Student: The target is Protein enhancer of rudimentary: MSHTILLVQPGARPETRTYCDYESVNECMEGVCKIYEEHLKRRNPNTPTITYDISQLFDFIDTLIDISCLVYQKSTNTYAPYNKDWIKEKIYVLLRQAAFSPNA

The starting binder is a nanobody, numbered sequentially along its chain: EVQLLESGGGLVQPGGSLRLSCAASGFTLSDYNMSWVRQAPGKGPEWVSGIMDSRNLKYYARSVEGRFTISRDNSKNTLYLQMNSLRAEDTAVYYCAKKDVKSLSNPKNSKQHRGQGTLVTVSS

The predicted pose of the binder on its target:
């Protein structure tokens, strides 16, 4: 379990900066998905079910001025920074793990 | 009893299209993470596409992105894979698979149920 801090700047103005903290990297990645899902719900308030592709999520992430996360490293008692591309890759890897187990 | 029955495979030329179906029985398809997995002759299984039940999130292996589309029809308890712009390397037996994974934050290793498969052959 690695405490993880998500840093987001959705718009050009610095006052739009925000952060969220999570108990783990996996929870942080799920949080990123939830941010997009809330965006979709706000834009489609009359749609009872929302469906999206991972490419739409990644395009949304690209619309943000900045997104990154800080992951606690127990061995050094420090936080390591990870950028947008790492976040996208981690989400993809977690989704693939949820869908597929090569061992029967 | 969980049962998955794949259909819709066949012989198709490169650049062609096929739509695979997976009829599910013994469970409600929309309650589970569903996926398509393929296995080419002499190779190990390769994940193709998934739909995550809790988010209605569709995602794809990079080799098929932009060409394949996963969908489901809950009234028919059926999963689909629309395959376009088919290539010779898409030749494989395609399987529908079910997993009991509820979230990304703590995915447990669980058994994967799959059917008998349907053969897709892409050849000129």
């Amino acid at each position: 379990m690695s405490h993880t801090i998500l840093l987001v700047q959705p718009g050009a103005r610095p006052e739009t900066r925000t952060y969220c903290d999570y108990e783990s990297v996996n929870e942080c990645m799920e949080g990123v998905c939830k941010i997009y899902e809330e965006h979709l719900k706000r834009r489609n308030p009359n749609t009872p079910t929302i469906t999206y592709d991972i490419s739409q999520l990644f395009d949304f992430i690209d619309t943000l001025i900045d997104i990154s996360c800080l992951v606690y490293q127990k061995s050094t008692n420090t936080y390591a920074p990870y950028n947008k591309d790492w976040i996208k890759e981690k989400i993809y890897v977690l989704l693939r793990q949820a869908a597929f187990s090569p061992n029967a | 009893e969980v049962q998955l029955l794949e259909s819709g495979g066949g012989l198709v030329q490169p650049g062609g299209s096929l739509r695979l179906s997976c009829a599910a029985s013994g469970f409600t398809l929309s309650d589970y993470n569903m996926s398509w997995v393929r296995q080419a002759p002499g190779k190990g299984p390769e994940w193709v596409s998934g739909i995550m039940d809790s988010r209605n999130l569709k995602y794809y292996a990079r080799s098929v992105e932009g060409r394949f589309t996963i969908s489901r029809d809950n009234s028919k308890n059926t999963l689909y894979l629309q395959m376009n712009s088919l290539r010779a390397e898409d030749t494989a037996v395609y399987y529908c698979a079910k997993k009991d994974v509820k979230s990304l934050s703590n995915p447990k290793n669980s058994k994967q149920h799959r059917g008998q498969g349907t053969l897709v052959t892409v050849s000129s």

All structures and binding changes here are computed predictions, not measurements.

In the first round, should R55K+N56Y be considered a gain-of-binding variant?

Tutor: No, it loses much of its predicted binding. In the starting binder's CDR2 loop, Arg55 forms salt bridges with target Glu30 and Glu37, while Asn56 rests against target Thr51 and makes a backbone hydrogen bond with Tyr52. The variant cannot be placed reliably on the target, and either substitution could be responsible.

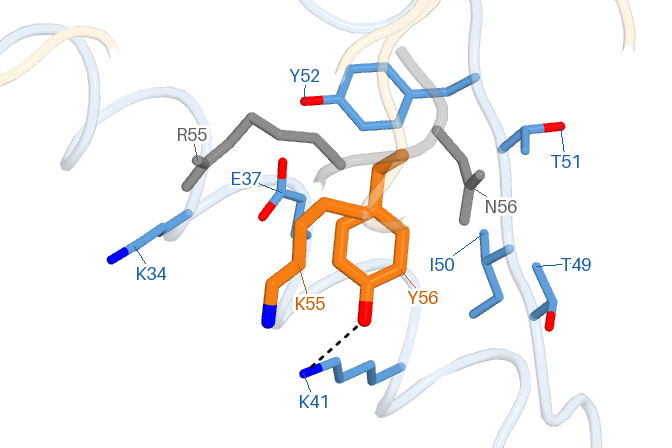
R55K+N56Y near target Lys34, Glu37, Thr51 and Tyr52, with old side chains gray, new ones orange and target residues blue. Here and below, any dashes link polar atoms that lie close in one sampled model; the discussion ignores those that don't recur across predictions.

Student: Would N33T bind more weakly than the starting design, or more strongly?

Tutor: More strongly, the prediction says, so it is carried forward. In CDR1, Asn33 only grazes target Ala98, whereas Thr33 sits against target Ala99. Threonine's methyl group plausibly suits this small nonpolar patch better than an amide does.

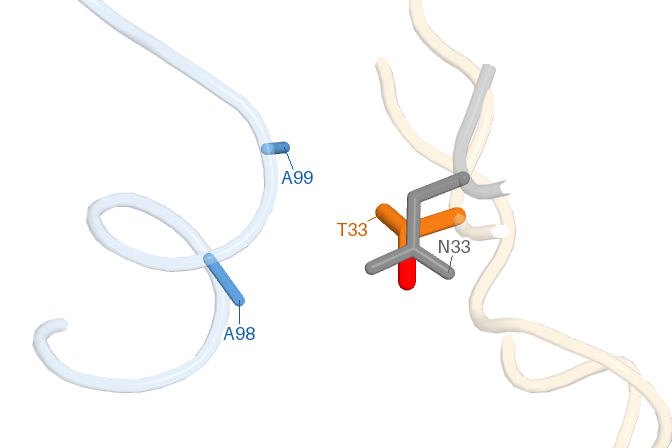
N33T beside target Ala98 and Ala99.

Student: Does adding L104V+S105T weaken or strengthen the association?

Tutor: It weakens the modelled association. In CDR3, Leu104 reaches target Glu30, Leu94 and Leu95, but the shorter valine meets only Ala98. Thr105 keeps the serine's backbone hydrogen bond to target Asn26 and adds contact with Glu27. Lost hydrophobic packing is a likely cause, though the two substitutions are not separated.

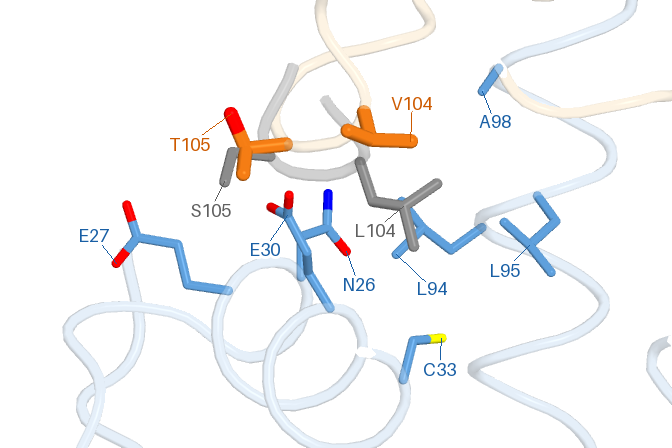
L104V+S105T among target Asn26, Glu27, Glu30, Leu94, Leu95 and Ala98.

Student: Would K99L outcompete the best design so far?

Tutor: No, it is predicted to lose by a wide margin. Lys99, in CDR3, lies against target Ala99 and hydrogen-bonds to Ser101. Leucine keeps the alanine contact but cannot make that bond, and the binder settles into a different pose. A polar tip here may help fix its orientation.

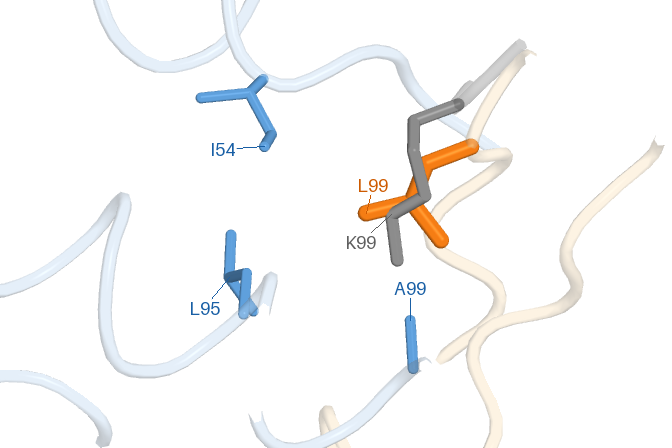
K99L near target Ile54, Leu95 and Ala99, with the old binder laid onto the new pose.

Student: Is K99H an upgrade over the best design so far?

Tutor: No, it is a steep predicted downgrade, with no dependable binding pose. Histidine can form hydrogen bonds, but its shorter, stiffer, mostly neutral side chain may not reach target Ser101 as lysine does. Polarity alone seems insufficient.

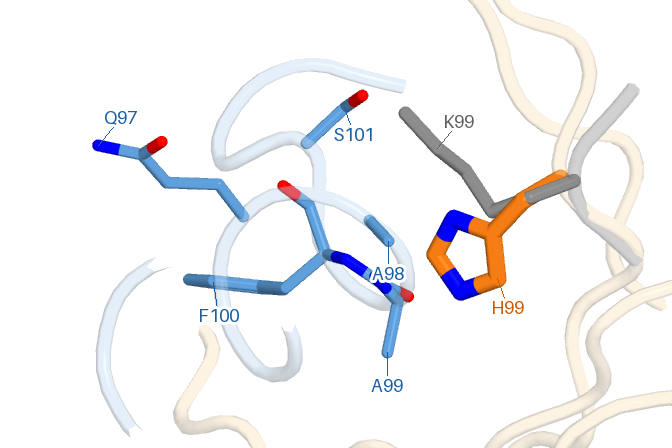
K99H laid onto the earlier pose, beside target Ala99, Phe100 and Ser101.

Student: How does K58M+K99T change affinity?

Tutor: It lowers predicted affinity sharply and leaves the binder's placement uncertain. Lys58 in CDR2 touches target Asp53 and pairs its backbone with Tyr52 and Ile54, a pairing methionine could in principle keep. Threonine is probably too short to replace Lys99's bond to target Ser101, but K58M may share the blame.

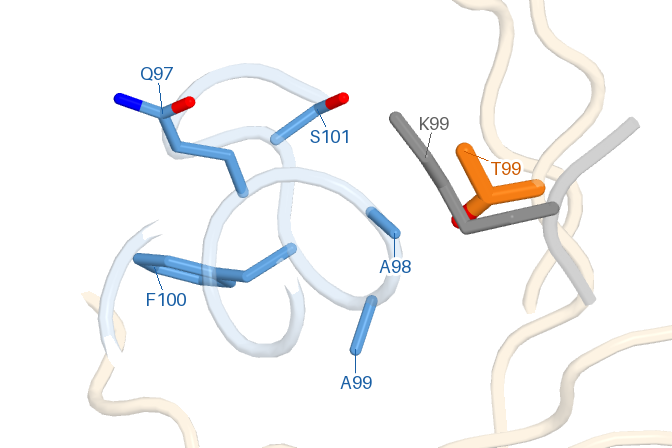
K99T laid onto the earlier pose, near target Gln97 through Ser101.

Student: Should T33W+P107Y be considered a gain-of-binding variant?

Tutor: No, computed binding falls heavily, and no clear pose emerges. Binder Thr33 fits against target Ala99, and Pro107 in CDR3 against target Gln97 and Ala98. Large aromatic rings may crowd this end of the target helix, and losing proline may also loosen the loop.

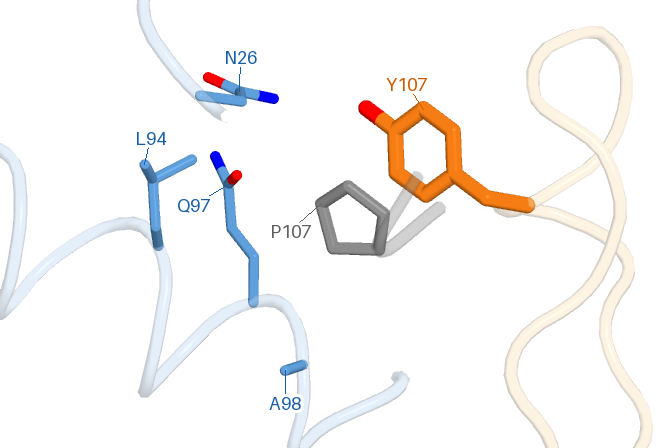
P107Y laid onto the earlier pose, near target Asn26, Leu94, Gln97 and Ala98.

Student: Would M52L bind more weakly than the best design so far, or more strongly?

Tutor: More strongly, by prediction, and it is kept alongside N33T. Met52 in CDR2 merely brushes target Glu37 and Leu95, while leucine packs against Leu95. Its branched shape probably fits that hydrophobic spot better, even though binder Pro107 loses contact with target Ala98.

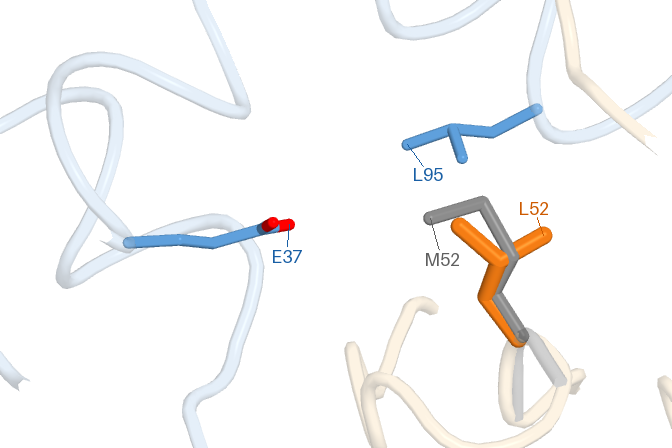
M52L beside target Glu37 and Leu95.

Student: Does N56F weaken or strengthen the association?

Tutor: It greatly weakens the predicted association. Phenylalanine keeps the contact with target Thr51 and the backbone bond with Tyr52, and adds packing against Thr49 and Ile50. Binder Lys58 even gains a salt bridge to target Asp53. However, Asn56's hydrogen bond to the target's Ile50 backbone disappears, and binder Leu104 leaves target Leu94. Those losses may matter, but the contacts do not readily explain so large a drop.

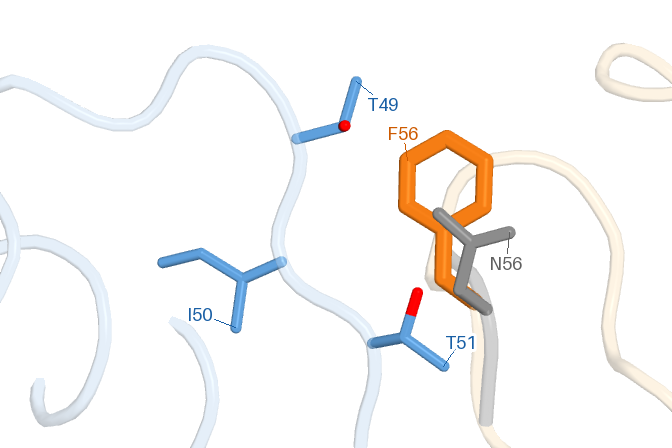
N56F beside target Thr49, Ile50 and Thr51.

Student: Would D31K+S105A outcompete the best design so far?

Tutor: Plausibly not; they are predicted to be evenly matched, so neither substitution is kept. Position 31 in CDR1 has no lasting target contact with either charge. Ala105 gives up serine's side-chain hydrogen bond to target Glu30, but its backbone bonds to Asn26 and Glu30, and it still touches Glu27. Added packing elsewhere, against target Thr51 and Ala98, brings no evident benefit.

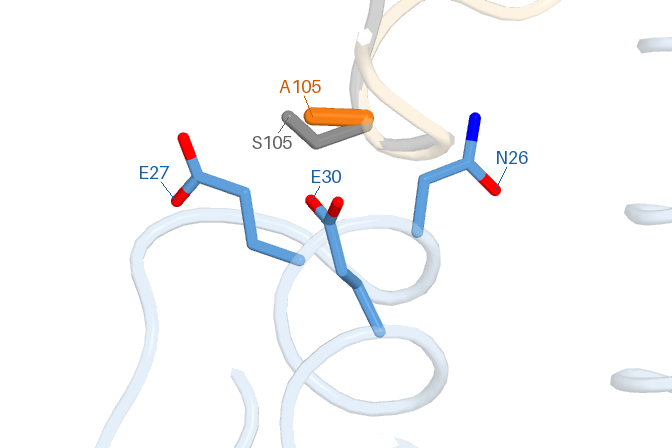
S105A beside target Asn26, Glu27 and Glu30.

Student: Is R55W an upgrade for binding?

Tutor: No, it is a major predicted downgrade, without a trustworthy pose. Tryptophan cannot reproduce Arg55's salt bridges to target Glu30 and Glu37. This lone substitution suggests that the acidic helix face favors a positive charge, although the ring's bulk could also hurt.

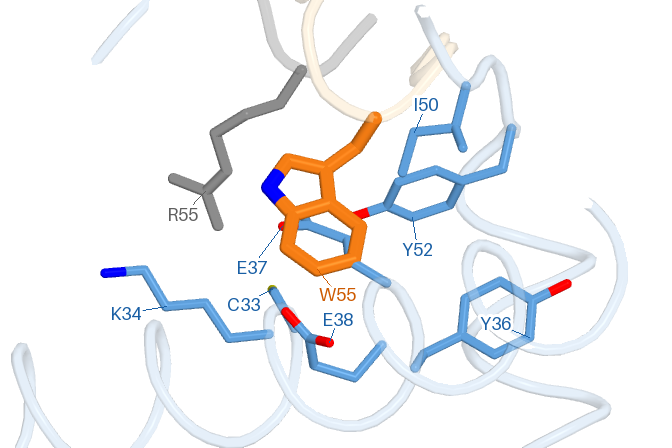
R55W laid onto the earlier pose, near target Cys33, Lys34, Glu37 and Tyr52.

Student: How does R55E+S103N change affinity?

Tutor: Expected affinity drops a long way, and the complex has no convincing arrangement. Glu55 would face target Glu30 and Glu37, presumably turning attraction into repulsion. Ser103 in CDR3 only skims Glu30, making it the less likely culprit, though it is not tested alone.

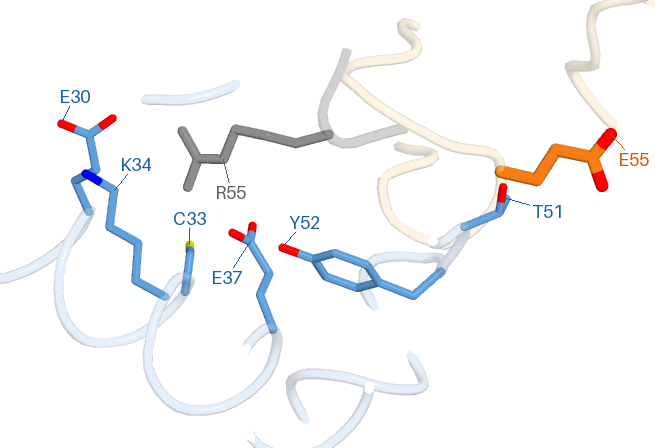
R55E laid onto the earlier pose, near target Glu30, Lys34 and Glu37.

Student: Should S105A alone be considered a gain-of-binding variant?

Tutor: No, its predicted effect is neutral, and serine stays. Here alanine makes a backbone hydrogen bond to target Asn26 but loses the Glu27 contact and the bonds to Glu30. Binder Pro107 regains target Ala98, while binder Gln112 loses target Ala104. The serine hydroxyl appears dispensable.

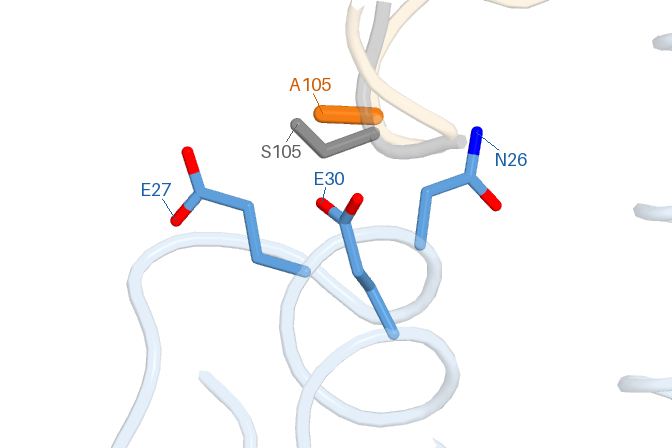
S105A with target Asn26, Glu27 and Glu30.

Student: Would K99T+V101F bind more weakly than the best design so far, or more strongly?

Tutor: Far more weakly, according to the prediction, which finds no reliable pose. Threonine again removes the lysine that bonds to target Ser101, and phenylalanine may be too large where binder Val101 meets target Ala98. Either could contribute, though every replacement of Lys99 so far has accompanied a large loss.

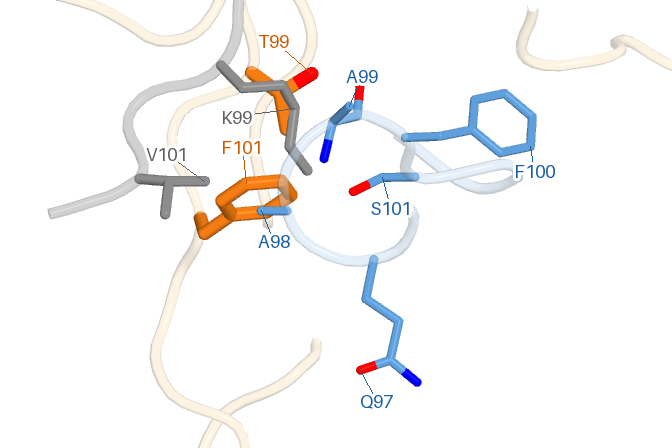
K99T+V101F laid onto the earlier pose, near target Ala98, Ala99 and Ser101.

Student: Does D53G+K99R weaken or strengthen the association?

Tutor: It strengthens the modelled association, and both substitutions are kept. Arg99 preserves lysine's contacts with target Ala99 and Ser101, adds packing against Phe100, and hydrogen-bonds to the backbone of Gln97 and Ala98. Its broad, charged tip probably suits the exposed carbonyls where that helix ends.

Other contacts shift too: binder Pro107 regains target Ala98, for example, while binder Trp47 loses target Tyr92 and binder Asn56 loses its bond to target Ile50. Binder position 53 has no stable target contact before or after, so arginine is the likelier contributor, but glycine could help by reshaping CDR2.

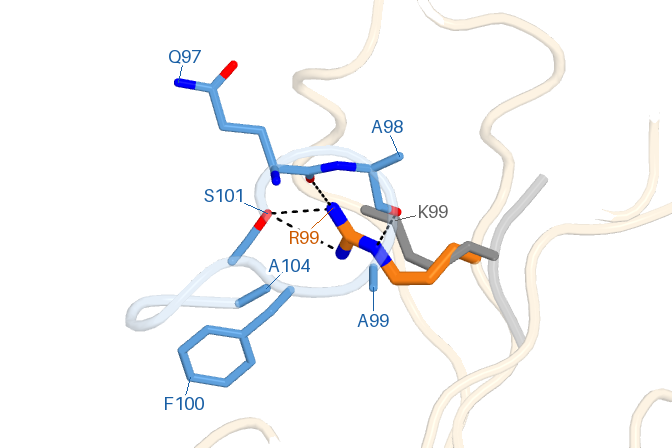
K99R beside target Gln97, Ala98, Ala99, Phe100 and Ser101.

Student: Would L52T+R99K outcompete the best design so far?

Tutor: No, it is expected to lose badly. Thr52 hardly reaches target Leu95, and Lys99 keeps the bond to target Ser101 but lacks arginine's backbone bonds and Phe100 contact. Among other shifts, binder Arg55 loses its salt bridge to target Glu30, while binder Lys58 gains one to target Asp53. Both substitutions plausibly cost something, in unknown shares.

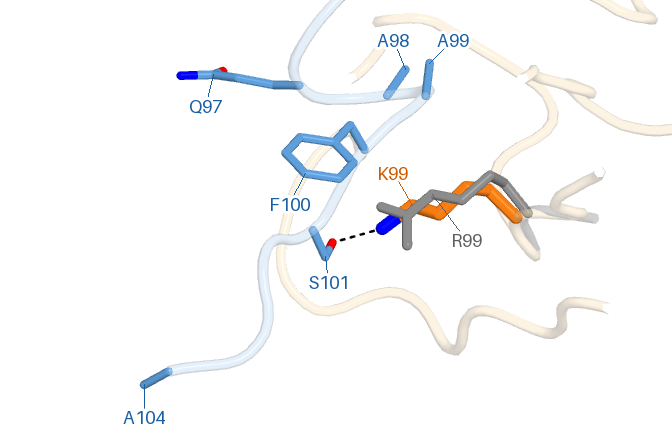
R99K beside target Gln97 through Ser101.

Student: Is Q112D an upgrade over the best design so far?

Tutor: No, it is a sideways move in predicted binding, so glutamine stays. Gln112 in CDR3 leans on target Ala104, which the shorter aspartate scarcely reaches. That contact with the target's tail seems to contribute little.

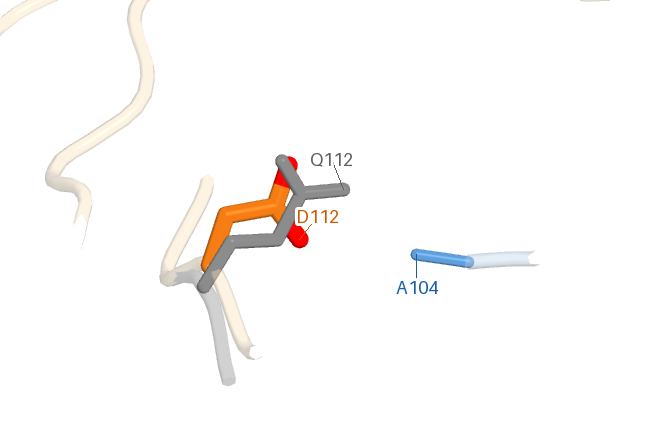
Q112D beside target Ala104.

Student: Which design comes out best overall?

Tutor: The one carrying N33T+M52L+D53G+K99R, predicted to bind far better than the start, with a confidently modelled interface: EVQLLESGGGLVQPGGSLRLSCAASGFTLSDYTMSWVRQAPGKGPEWVSGILGSRNLKYYARSVEGRFTISRDNSKNTLYLQMNSLRAEDTAVYYCAKRDVKSLSNPKNSKQHRGQGTLVTVSS

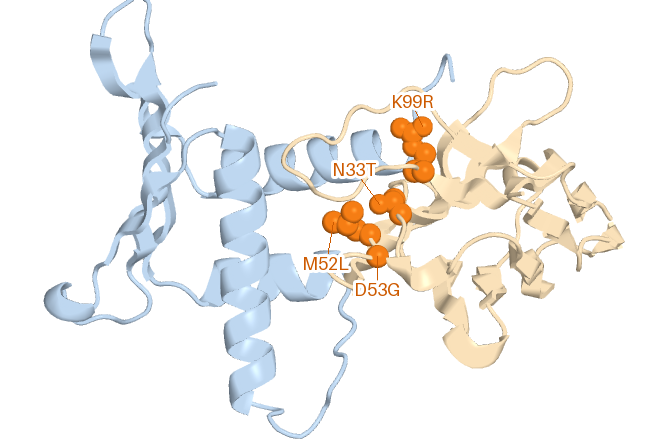
The whole final complex, with the target pale blue, the binder pale orange and the side chains that differ from the start as orange spheres.

Student: What does this target want from a binder?

Tutor: The predictions favor a close fit around target Leu95 through Ser101. Binder position 99 suits a long, positive hydrogen-bond donor, with arginine in the best design. Around it, modestly sized side chains supply packing: Thr33 and Val101 against the target's alanines, and Leu52 and Leu104 against target Leu95. Framework residues Val37, Pro45 and Trp47 cover target Phe100, though they are never varied.

In CDR2, the predictions favor Arg55 for target Glu30 and Glu37, and Asn56 within the stretch, running to Lys58, that pairs backbones with target Tyr52 and Ile54.

They disfavor shorter or neutral residues at binder position 99 and aromatic rings at 55 or 56. Paired substitutions also caution against a negative charge at 55, smaller residues at 52 or 104, and bulky rings at 33, 101 or 107. Lysine at 31, alanine at 105 and aspartate at 112 appear tolerated, but offer no predicted gain.